# Redesigning a nanobody against a TfoX/Sxy family protein

The target is a TfoX/Sxy family protein from a Deltaproteobacteria bacterium: MEKPTEAIVRLFHSLIPGDPAVERRSMFGMPCAFVNGQMFLGTFEDSLVLRVGPTRAAALHGEAGLAVFSPPRGGAWKEYLQVSPTLLGDNSRLPGLVDEALTFTAAAPPKKKAAPRRAPKQAPKT

The starting nanobody, numbered sequentially along its chain: QVQLVESGGGLVQTGDSLRLSCAASGRTDSIDAIGWFRQAPGKERELVAAIFPAIGATYYADFAKGRFTISRDNAKNMLYLRMSSLKPEDTAVYYCAADAEDTPYSPSGEPGYWGQGTQVTVSS

Modelled complex:
């Protein structure tokens, strides 16, 4: 896992909503933004990661610069959209996608105290 | 604040298994990321495996997939790394590390909390 580039970190900071409920945190050198204790906007290498939910991430998958977040060793993070600004070409869509992620995550059930996994897999929760 | 203490390192032979342990104490409910890093002599420190409780995800580096398993016992505040099929290139100091909600963002990208490290040596 490569460190986020300086360019993506600057873009991340420019996109953080002004809502006082938003908290900035770090996860092993990846700057992230949280609402209601859950991440809605983060970084991964040269990309942004947005928690838009599984239906919306799947719907956007395959558009230029947009894919379901699928780190090589971690399996698919189905709720998360990966955004590559280089491939997207125009950052004008980003504030709208960030607002969508904030809205989704603020309304989502808490993920507090989820049990750690022993191997890389995703299981539905009820 | 979080405190991390590793144990379980040692000298083993190629093909052996070993389990590393990390005892976490303090504000462990505030941990956003916790995992294992390693550093071989003369090499940069690298992530081995991580658990991200804040998003419910687990990550493994390429060299660790299929051979290493990270797990966490929240009741005991323990993080484990089970390493199997060990090779000489796995020889390194292994560190437990964490970021918590009180960890300020750093441009260097280093985790905010570190253990002292535990040596793993794999002989051929």
């Amino acid at each position: 896992m490569e460190k986020p580039t300086e360019a993506i970190v600057r873009l991340f900071h420019s996109l953080i909503p002004g809502d006082p409920a938003v908290e900035r945190r770090s996860m092993f050198g990846m700057p992230c933004a949280f609402v209601n204790g859950q991440m809605f906007l983060g970084t991964f290498e040269d990309s942004l990661v947005l928690r838009v939910g599984p239906t919306r991430a799947a719907a956007l998958h395959g558009e230029a610069g947009l894919a379901v977040f699928s780190p090589p060793r971690g399996g698919a993070w189905k709720e998360y959209l990966q955004v590559s600004p280089t491939l997207l070409g125009d950052n004008s869509r980003l504030p709208g996608l960030v607002d969508e992620a904030l809205t989704f995550t603020a309304a989502a059930p808490p993920k507090k105290k989820a049990a750690p996994r022993r191997a890389p897999k995703q299981a539905p929760k009820t | 604040q979080v405190q991390l203490v590793e144990s379980g390192g040692g000298l083993v032979q190629t093909g052996d298994s070993l389990r590393l342990s990390c005892a976490a104490s303090g504000r462990t409910d505030s941990i956003d990321a916790i995992g294992w890093f390693r550093q071989a002599p003369g090499k940069e420190r690298e992530l081995v495996a991580a658990i991200f409780p804040a998003i419910g995800a687990t990550y493994y580096a390429d060299f660790a997939k299929g051979r290493f398993t990270i797990s966490r016992d929240n009741a005991k505040n323990m993080l484990y790394l089970r390493m199997s099929s060990l090779k000489p290139e796995d020889t390194a100091v292994y560190y437990c590390a964490a970021d918590a909600e009180d960890t300020p963002y750093s441009p260097s990208g280093e985790p905010g909390y570190w253990g002292q490290g535990t040596q793993v040596t794999v002989s051929s």

Every structure and outcome here comes from comparing computer-predicted interfaces, and none is measured.

## Round 1: What does F52I/T58L do?

In the binder's CDR2 loop, Phe52 rests against target Met27, Phe28 and Met30, while Thr58 grazes target Gly74. The pair is predicted to be harmful, so the starting design remains the current lead. The binder shifts, with Leu58 reaching target Arg73 and Ile52 keeping only Met30. Losing the broad aromatic ring may be the cost, though neither change is tested alone.

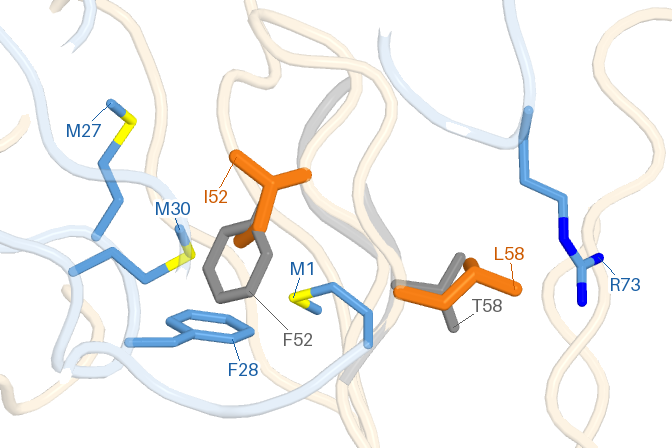
F52I/T58L near target Met27, Phe28, Met30 and Arg73, with old side chains gray, new ones orange and target residues blue. These views use one predicted model apiece and draw its polar contacts as dashes; the description keeps to bonds found in a majority of the models.

## Round 2: How does A33L/G35T fare?

Both CDR1 residues are small: Ala33 sits against target Met27 and Phe28, and Gly35 just brushes Phe28. Enlarging them together is predicted to be strongly deleterious. No reliable binding pose emerges, perhaps because the added bulk fills space that Phe28 needs.

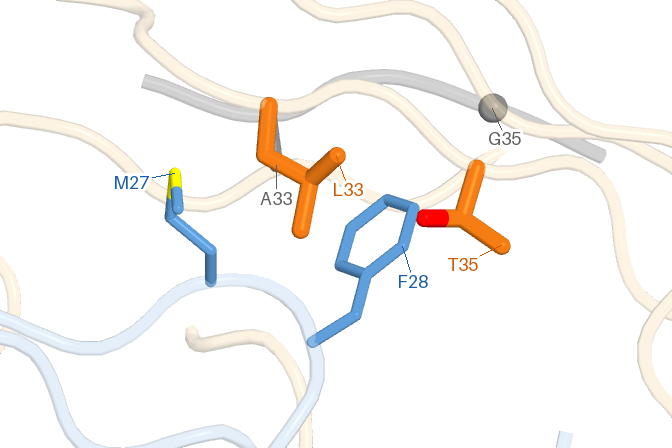
A33L/G35T laid onto the earlier pose, beside target Met27 and Phe28.

## Round 3: What happens with D32N/P111F?

Asp32 in CDR1 forms a salt bridge with target Arg25 and touches target Met27 and Phe34. Pro111 in CDR3 lies against target Phe28. This combination is predicted to be harmful, with some doubt, and is set aside.

In a shifted pose, Asn32 hydrogen-bonds to Arg25 and keeps Met27, while Phe111 finds no steady partner. Binder Leu47 trades Phe28 for target Met1, and binder Tyr59 gains target Phe44. Either the lost charge pairing or the looser enclosure of Phe28 could matter.

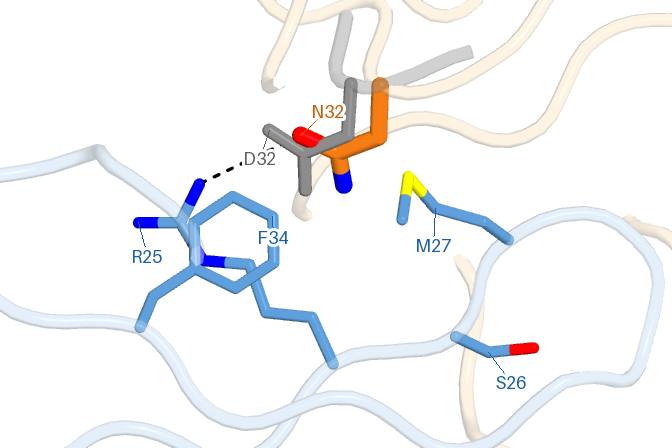
D32N with target Arg25, Ser26, Met27 and Phe34.

## Round 4: Does I55L matter?

Ile55 in CDR2 contacts target Met39, Trp77 and Tyr80. Swapping it for its isomer is predicted to be neutral, and the current lead stands. The pose adjusts so that Leu55 keeps Met39 and Trp77 but exchanges Tyr80 for target Met27, apparently an even trade.

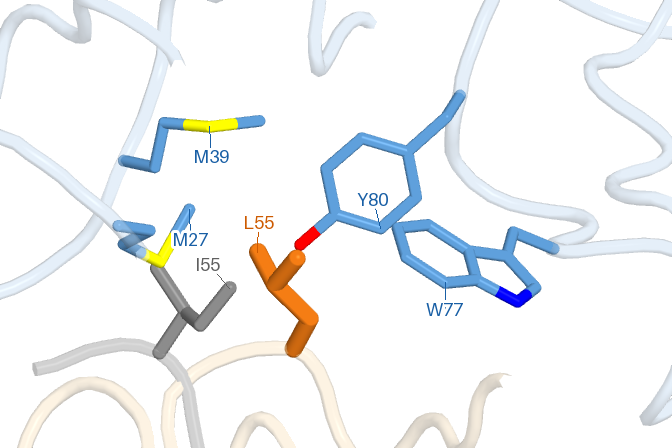
I55L among target Met27, Met39, Trp77 and Tyr80.

## Round 5: What comes of A57P?

Ala57, also in CDR2, leans on target Trp77. Proline is predicted to be harmless here, but brings no gain and is not kept. It still meets Trp77 after a shift in pose, suggesting that either compact, nonpolar residue can serve.

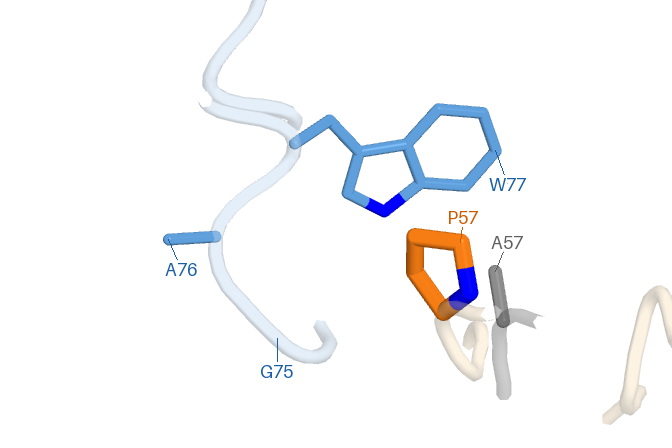
A57P beside target Gly75, Ala76 and Trp77.

## Round 6: What is the effect of D99L?

Asp99 in CDR3 lies against target Phe28 and hydrogen-bonds to its backbone. Leucine is predicted to be very harmful. The binder can no longer be placed with confidence, plausibly because a hydrocarbon side chain leaves that backbone without its polar partner.

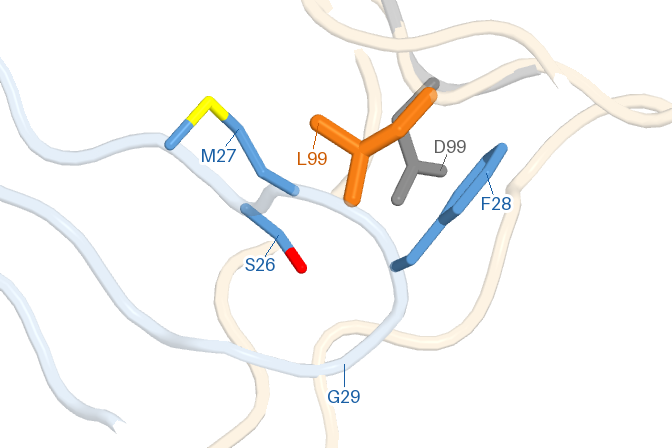
D99L laid onto the earlier pose, with target Ser26 through Gly29.

## Round 7: How does Y59N play out?

The binder's Tyr59, in CDR2, touches target Met1. Asparagine is predicted to be neutral, leaving the current lead in place. Asn59 holds on to Met1 as the pose moves. Binder Tyr60 gains a backbone hydrogen bond with Met1, binder Tyr105 hydrogen-bonds to target His13, and binder Leu47 leaves target Phe28 for Met1. The gains and losses may cancel.

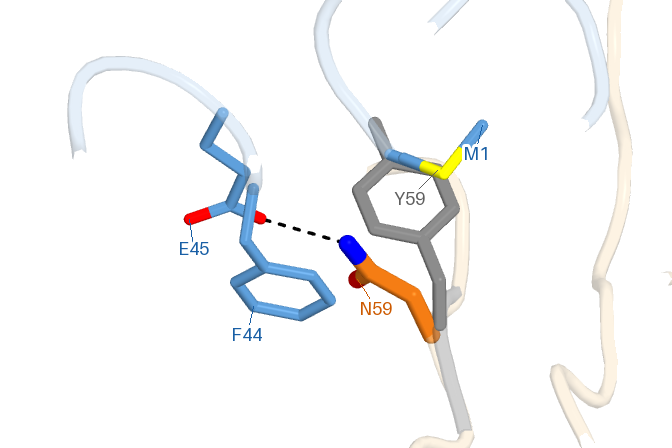
Y59N near target Met1, Phe44 and Glu45, with the old binder laid onto the new pose.

## Round 8: What follows from F52M/D99W?

Binder Phe52 covers target Met27, Phe28 and Met30, and binder Asp99 bonds to the Phe28 backbone. Replacing both is predicted to be severely deleterious, with no trustworthy pose. Bulky tryptophan cannot accept a hydrogen bond as aspartate does, which may suffice to explain this, although Met52 could contribute.

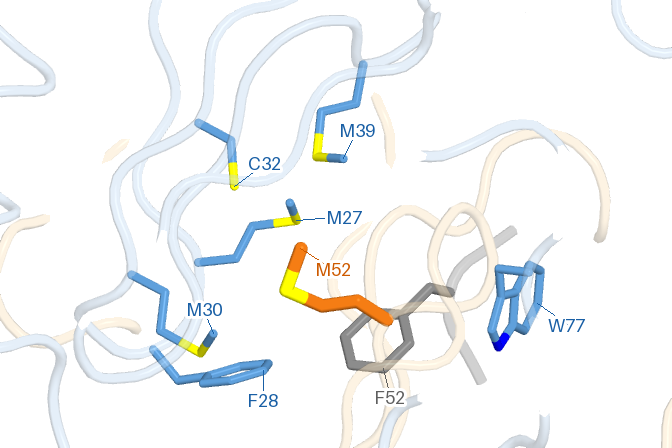
F52M with target Met27, Phe28, Met30, Met39 and Trp77.

## Round 9: What does T58I do?

Thr58 in CDR2 makes only glancing contact with target Gly74. Isoleucine is predicted to be beneficial, and this variant becomes the current lead. Ile58 merely skims target Pro72, Arg73 and Gly74, while binder Tyr105 settles against target His13. Such light local contacts do not clearly explain the gain.

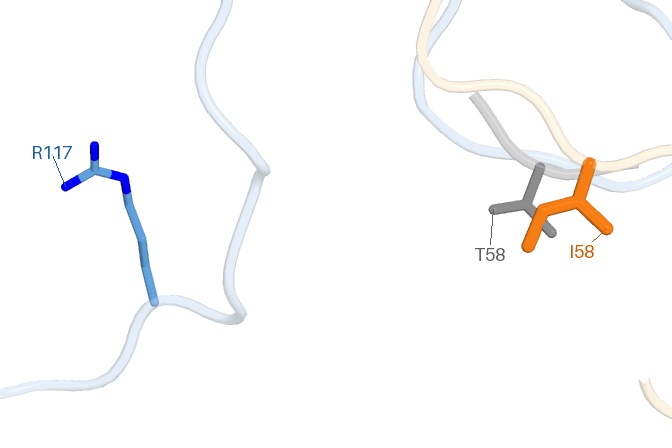
T58I, shown with target Arg117.

## Round 10: How does S108G fare?

Ser108 in CDR3 scarcely reaches target Lys3. Removing its side chain is predicted to be helpful, so S108G joins T58I in the current lead.

Gly108 takes over a backbone-to-backbone hydrogen bond with target Gly29 from binder Gly109. Binder Tyr105 spreads onto target Arg24 and Arg25, and binder Asp29 gains a backbone hydrogen bond to target Lys113, though binder Asp99 loses touch with target Ser26. Glycine allows backbone angles that other residues resist, which may help the loop fit.

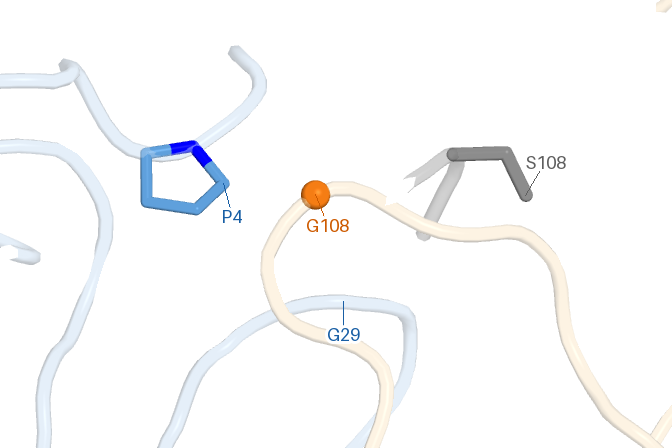
S108G near target Pro4 and Gly29, with the old binder laid onto the new pose.

## Round 11: What happens with I55A/P104T?

In the current lead, CDR2's Ile55 contacts target Met27, Met39 and Tyr80, while CDR3's Pro104 brushes target Ser26. Together the changes are predicted to be beneficial, and both are carried forward.

The pose shifts, and Ala55 keeps Met39 while its backbone hydrogen-bonds to Tyr80. The backbones of binder Ala54 and Ile58 gain bonds to target Met39 and Trp77, respectively, as binder Asp29 loses its bond to target Lys113. Thr104 still only brushes Ser26. A smaller residue 55 may let the CDR2 backbone approach more closely, but the credit cannot be divided.

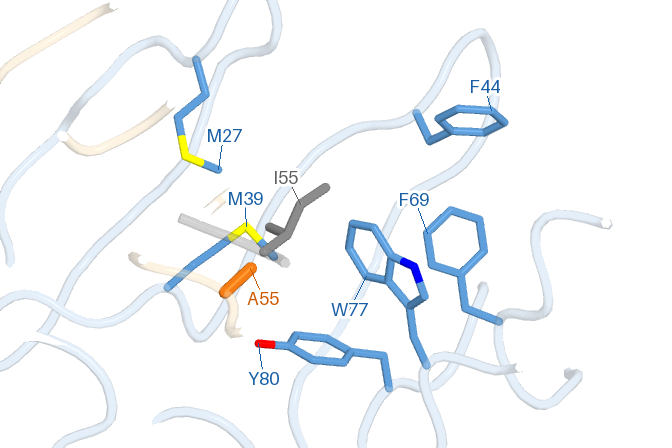
I55A among target Met27, Met39, Trp77 and Tyr80.

## Round 12: What comes of D99I?

Binder Asp99 still touches target Phe28 and bonds to its backbone. Isoleucine is predicted to be highly deleterious, and no convincing pose is found. As with leucine and tryptophan, the likely problem is a hydrophobic group where a hydrogen-bond acceptor belongs.

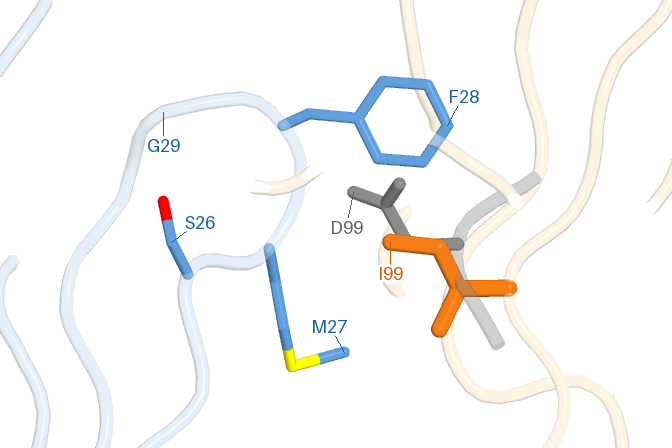
D99I with target Ser26, Met27, Phe28 and Gly29.

## Round 13: What is the effect of Y105K?

Tyr105 in CDR3 hydrogen-bonds to target His13 and lies across the target's His13, Arg24, Arg25, Ser26 and Pro31. Lysine is predicted to be harmful.

Lys105 contacts only Arg25, bringing like charges together. In the shifted pose, binder Asp32 loses its salt bridge to Arg25, binder Ser106 its bond to Ser26, and binder Pro107 its contact with target Val9. New contacts from binder Tyr59 to target Pro71 and binder Thr104 to Arg25 apparently cannot compensate.

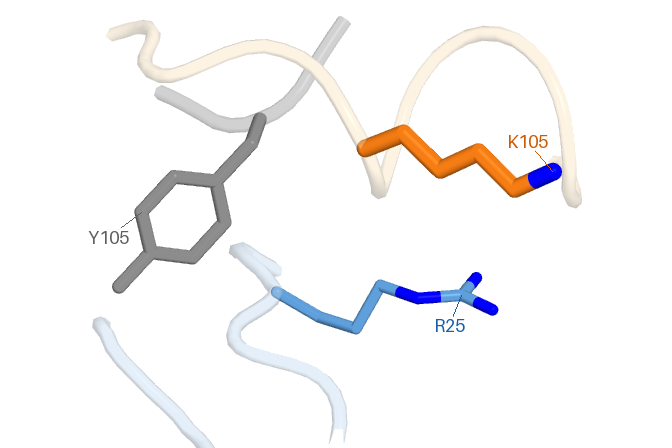
Y105K beside target Arg25, with the old binder laid onto the new pose.

## Round 14: How does Y105L play out?

Here leucine replaces the same binder tyrosine, which bridges target His13 and the patch around Arg25. The change is predicted to be deleterious. Leu105 keeps only Arg25, binder Ser106 loses its bond to target Ser26, and binder Pro107 leaves target Val9 and Pro31. Since leucine is uncharged, the missing ring and hydroxyl seem a better common explanation than repulsion.

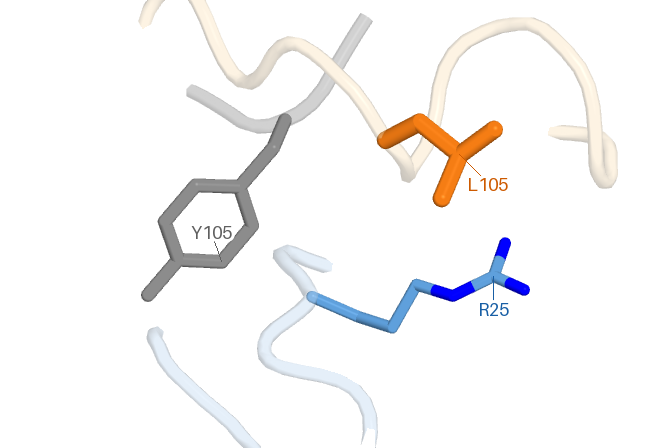
Y105L next to target Arg25, with the old binder laid onto the new pose.

## Round 15: What follows from R27V/P107L?

The binder's Arg27, in CDR1, sits near the similarly charged target Arg118, and Pro107 in CDR3 rests on target Val9 and Pro31. The pair is predicted to be very harmful.

Val27 grazes target Arg117, and Leu107 keeps only Val9. Binder Glu101 gains target Arg25, but binder Tyr105 loses target Arg24 and binder Ser106 its bond to target Ser26. Proline may brace this loop, although its role is not isolated.

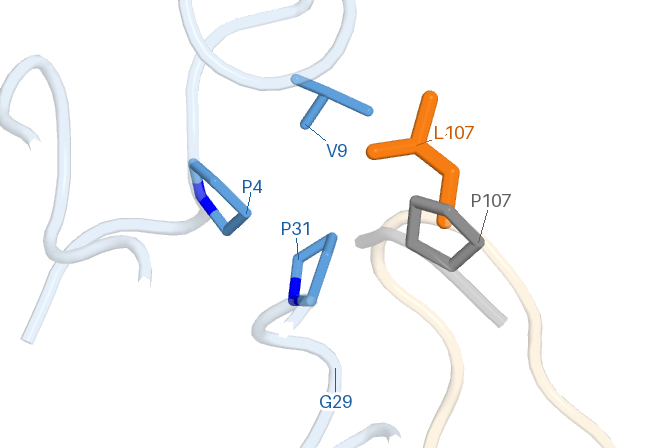
P107L with target Pro4, Val9, Gly29 and Pro31.

## Round 16: What does R27F/E101Q do?

Binder Arg27 lies near target Arg118, while Glu101 in CDR3 lightly touches target Arg25. These changes are predicted to be strongly deleterious. Phe27 has no stable contact, and Gln101 settles against Arg25. Binder Tyr105, Ser106 and Pro107 lose their links to target Arg24, Ser26 and Val9, respectively. A disturbed CDR3 may contribute, but the contacts do not explain so large a drop.

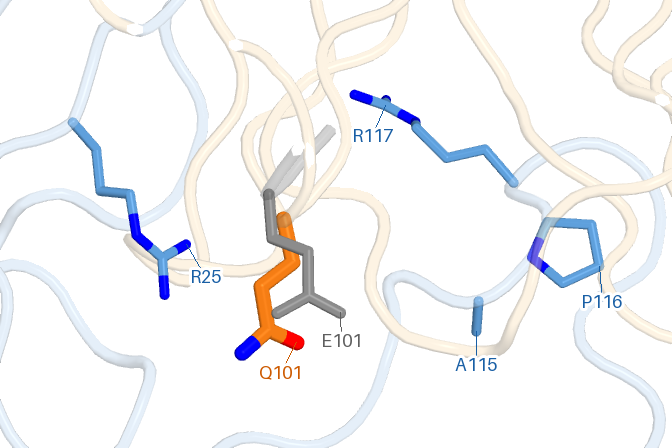
E101Q with target Arg25, Ala115, Pro116 and Arg117.

## Round 17: How does Y105D/S106G fare?

Binder Tyr105 spans target His13, Arg24 through Ser26, and Pro31, and the backbone of binder Ser106 bonds to Ser26. Changing both is predicted to be harmful. Asp105 hardly reaches Ser26 and Gly106 makes no lasting contact, though binder Glu101 gains target Arg25. Even near arginines, a negative charge seems a poor substitute for the ring, and glycine may also loosen the loop.

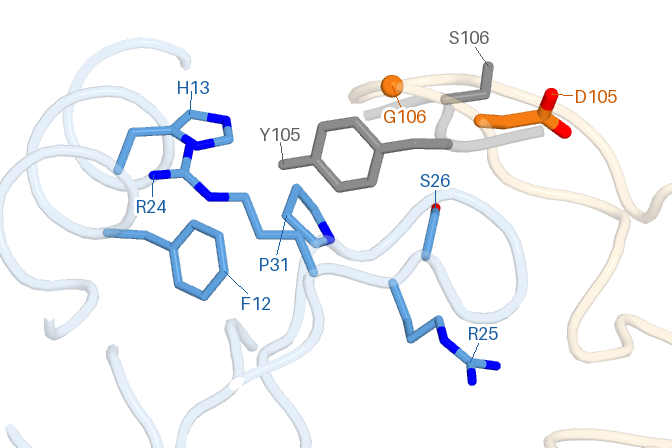
Y105D/S106G with target His13, Arg24, Arg25, Ser26 and Pro31.

## What does this target want from a binder?

The best design carries I55A/T58I/P104T/S108G and is predicted to be far better than the start, with a confidently modelled interface: QVQLVESGGGLVQTGDSLRLSCAASGRTDSIDAIGWFRQAPGKERELVAAIFPAAGAIYYADFAKGRFTISRDNAKNMLYLRMSSLKPEDTAVYYCAADAEDTTYSPGGEPGYWGQGTQVTVSS

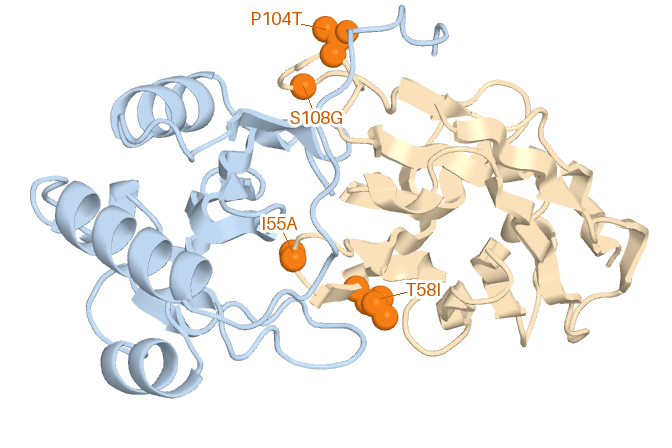
The whole final complex, with the target pale blue, the binder pale orange and side chains that differ from the start as orange spheres.

The predictions favor a snug pocket around target Phe28, lined by binder Ala33, Phe37, Leu47, Ala50, Phe52 and Pro111, with binder Asp99 bonding to the target backbone. Hydrophobic replacements for Asp99 are the clearest thing to avoid. Paired changes also suggest keeping binder positions 33 and 35 small, 52 aromatic and, less certainly, 32 acidic to meet target Arg25 and Lys112.

In CDR3, they favor tyrosine at 105, whose ring and hydroxyl reach across target His13, Arg24 through Ser26, and Pro31 as lysine, leucine and aspartate do not. Glycine suits position 108, where its backbone bonds to target Gly29 and Lys3. Binder Pro107 and Arg27 are safest left alone, despite the latter's like-charged neighbor, although both are tested only in pairs.

In CDR2, positions 55, 57 and 59 tolerate some variation. The preferred arrangement has isoleucine at 58 and a small alanine at 55, the latter tested only alongside Thr104, with the loop's backbone hydrogen-bonding to target Met39, Trp77 and Tyr80. Overall, the predictions favor preserving the Phe28 pocket and the reach of Tyr105 while letting the surrounding loops meet the target through their backbones.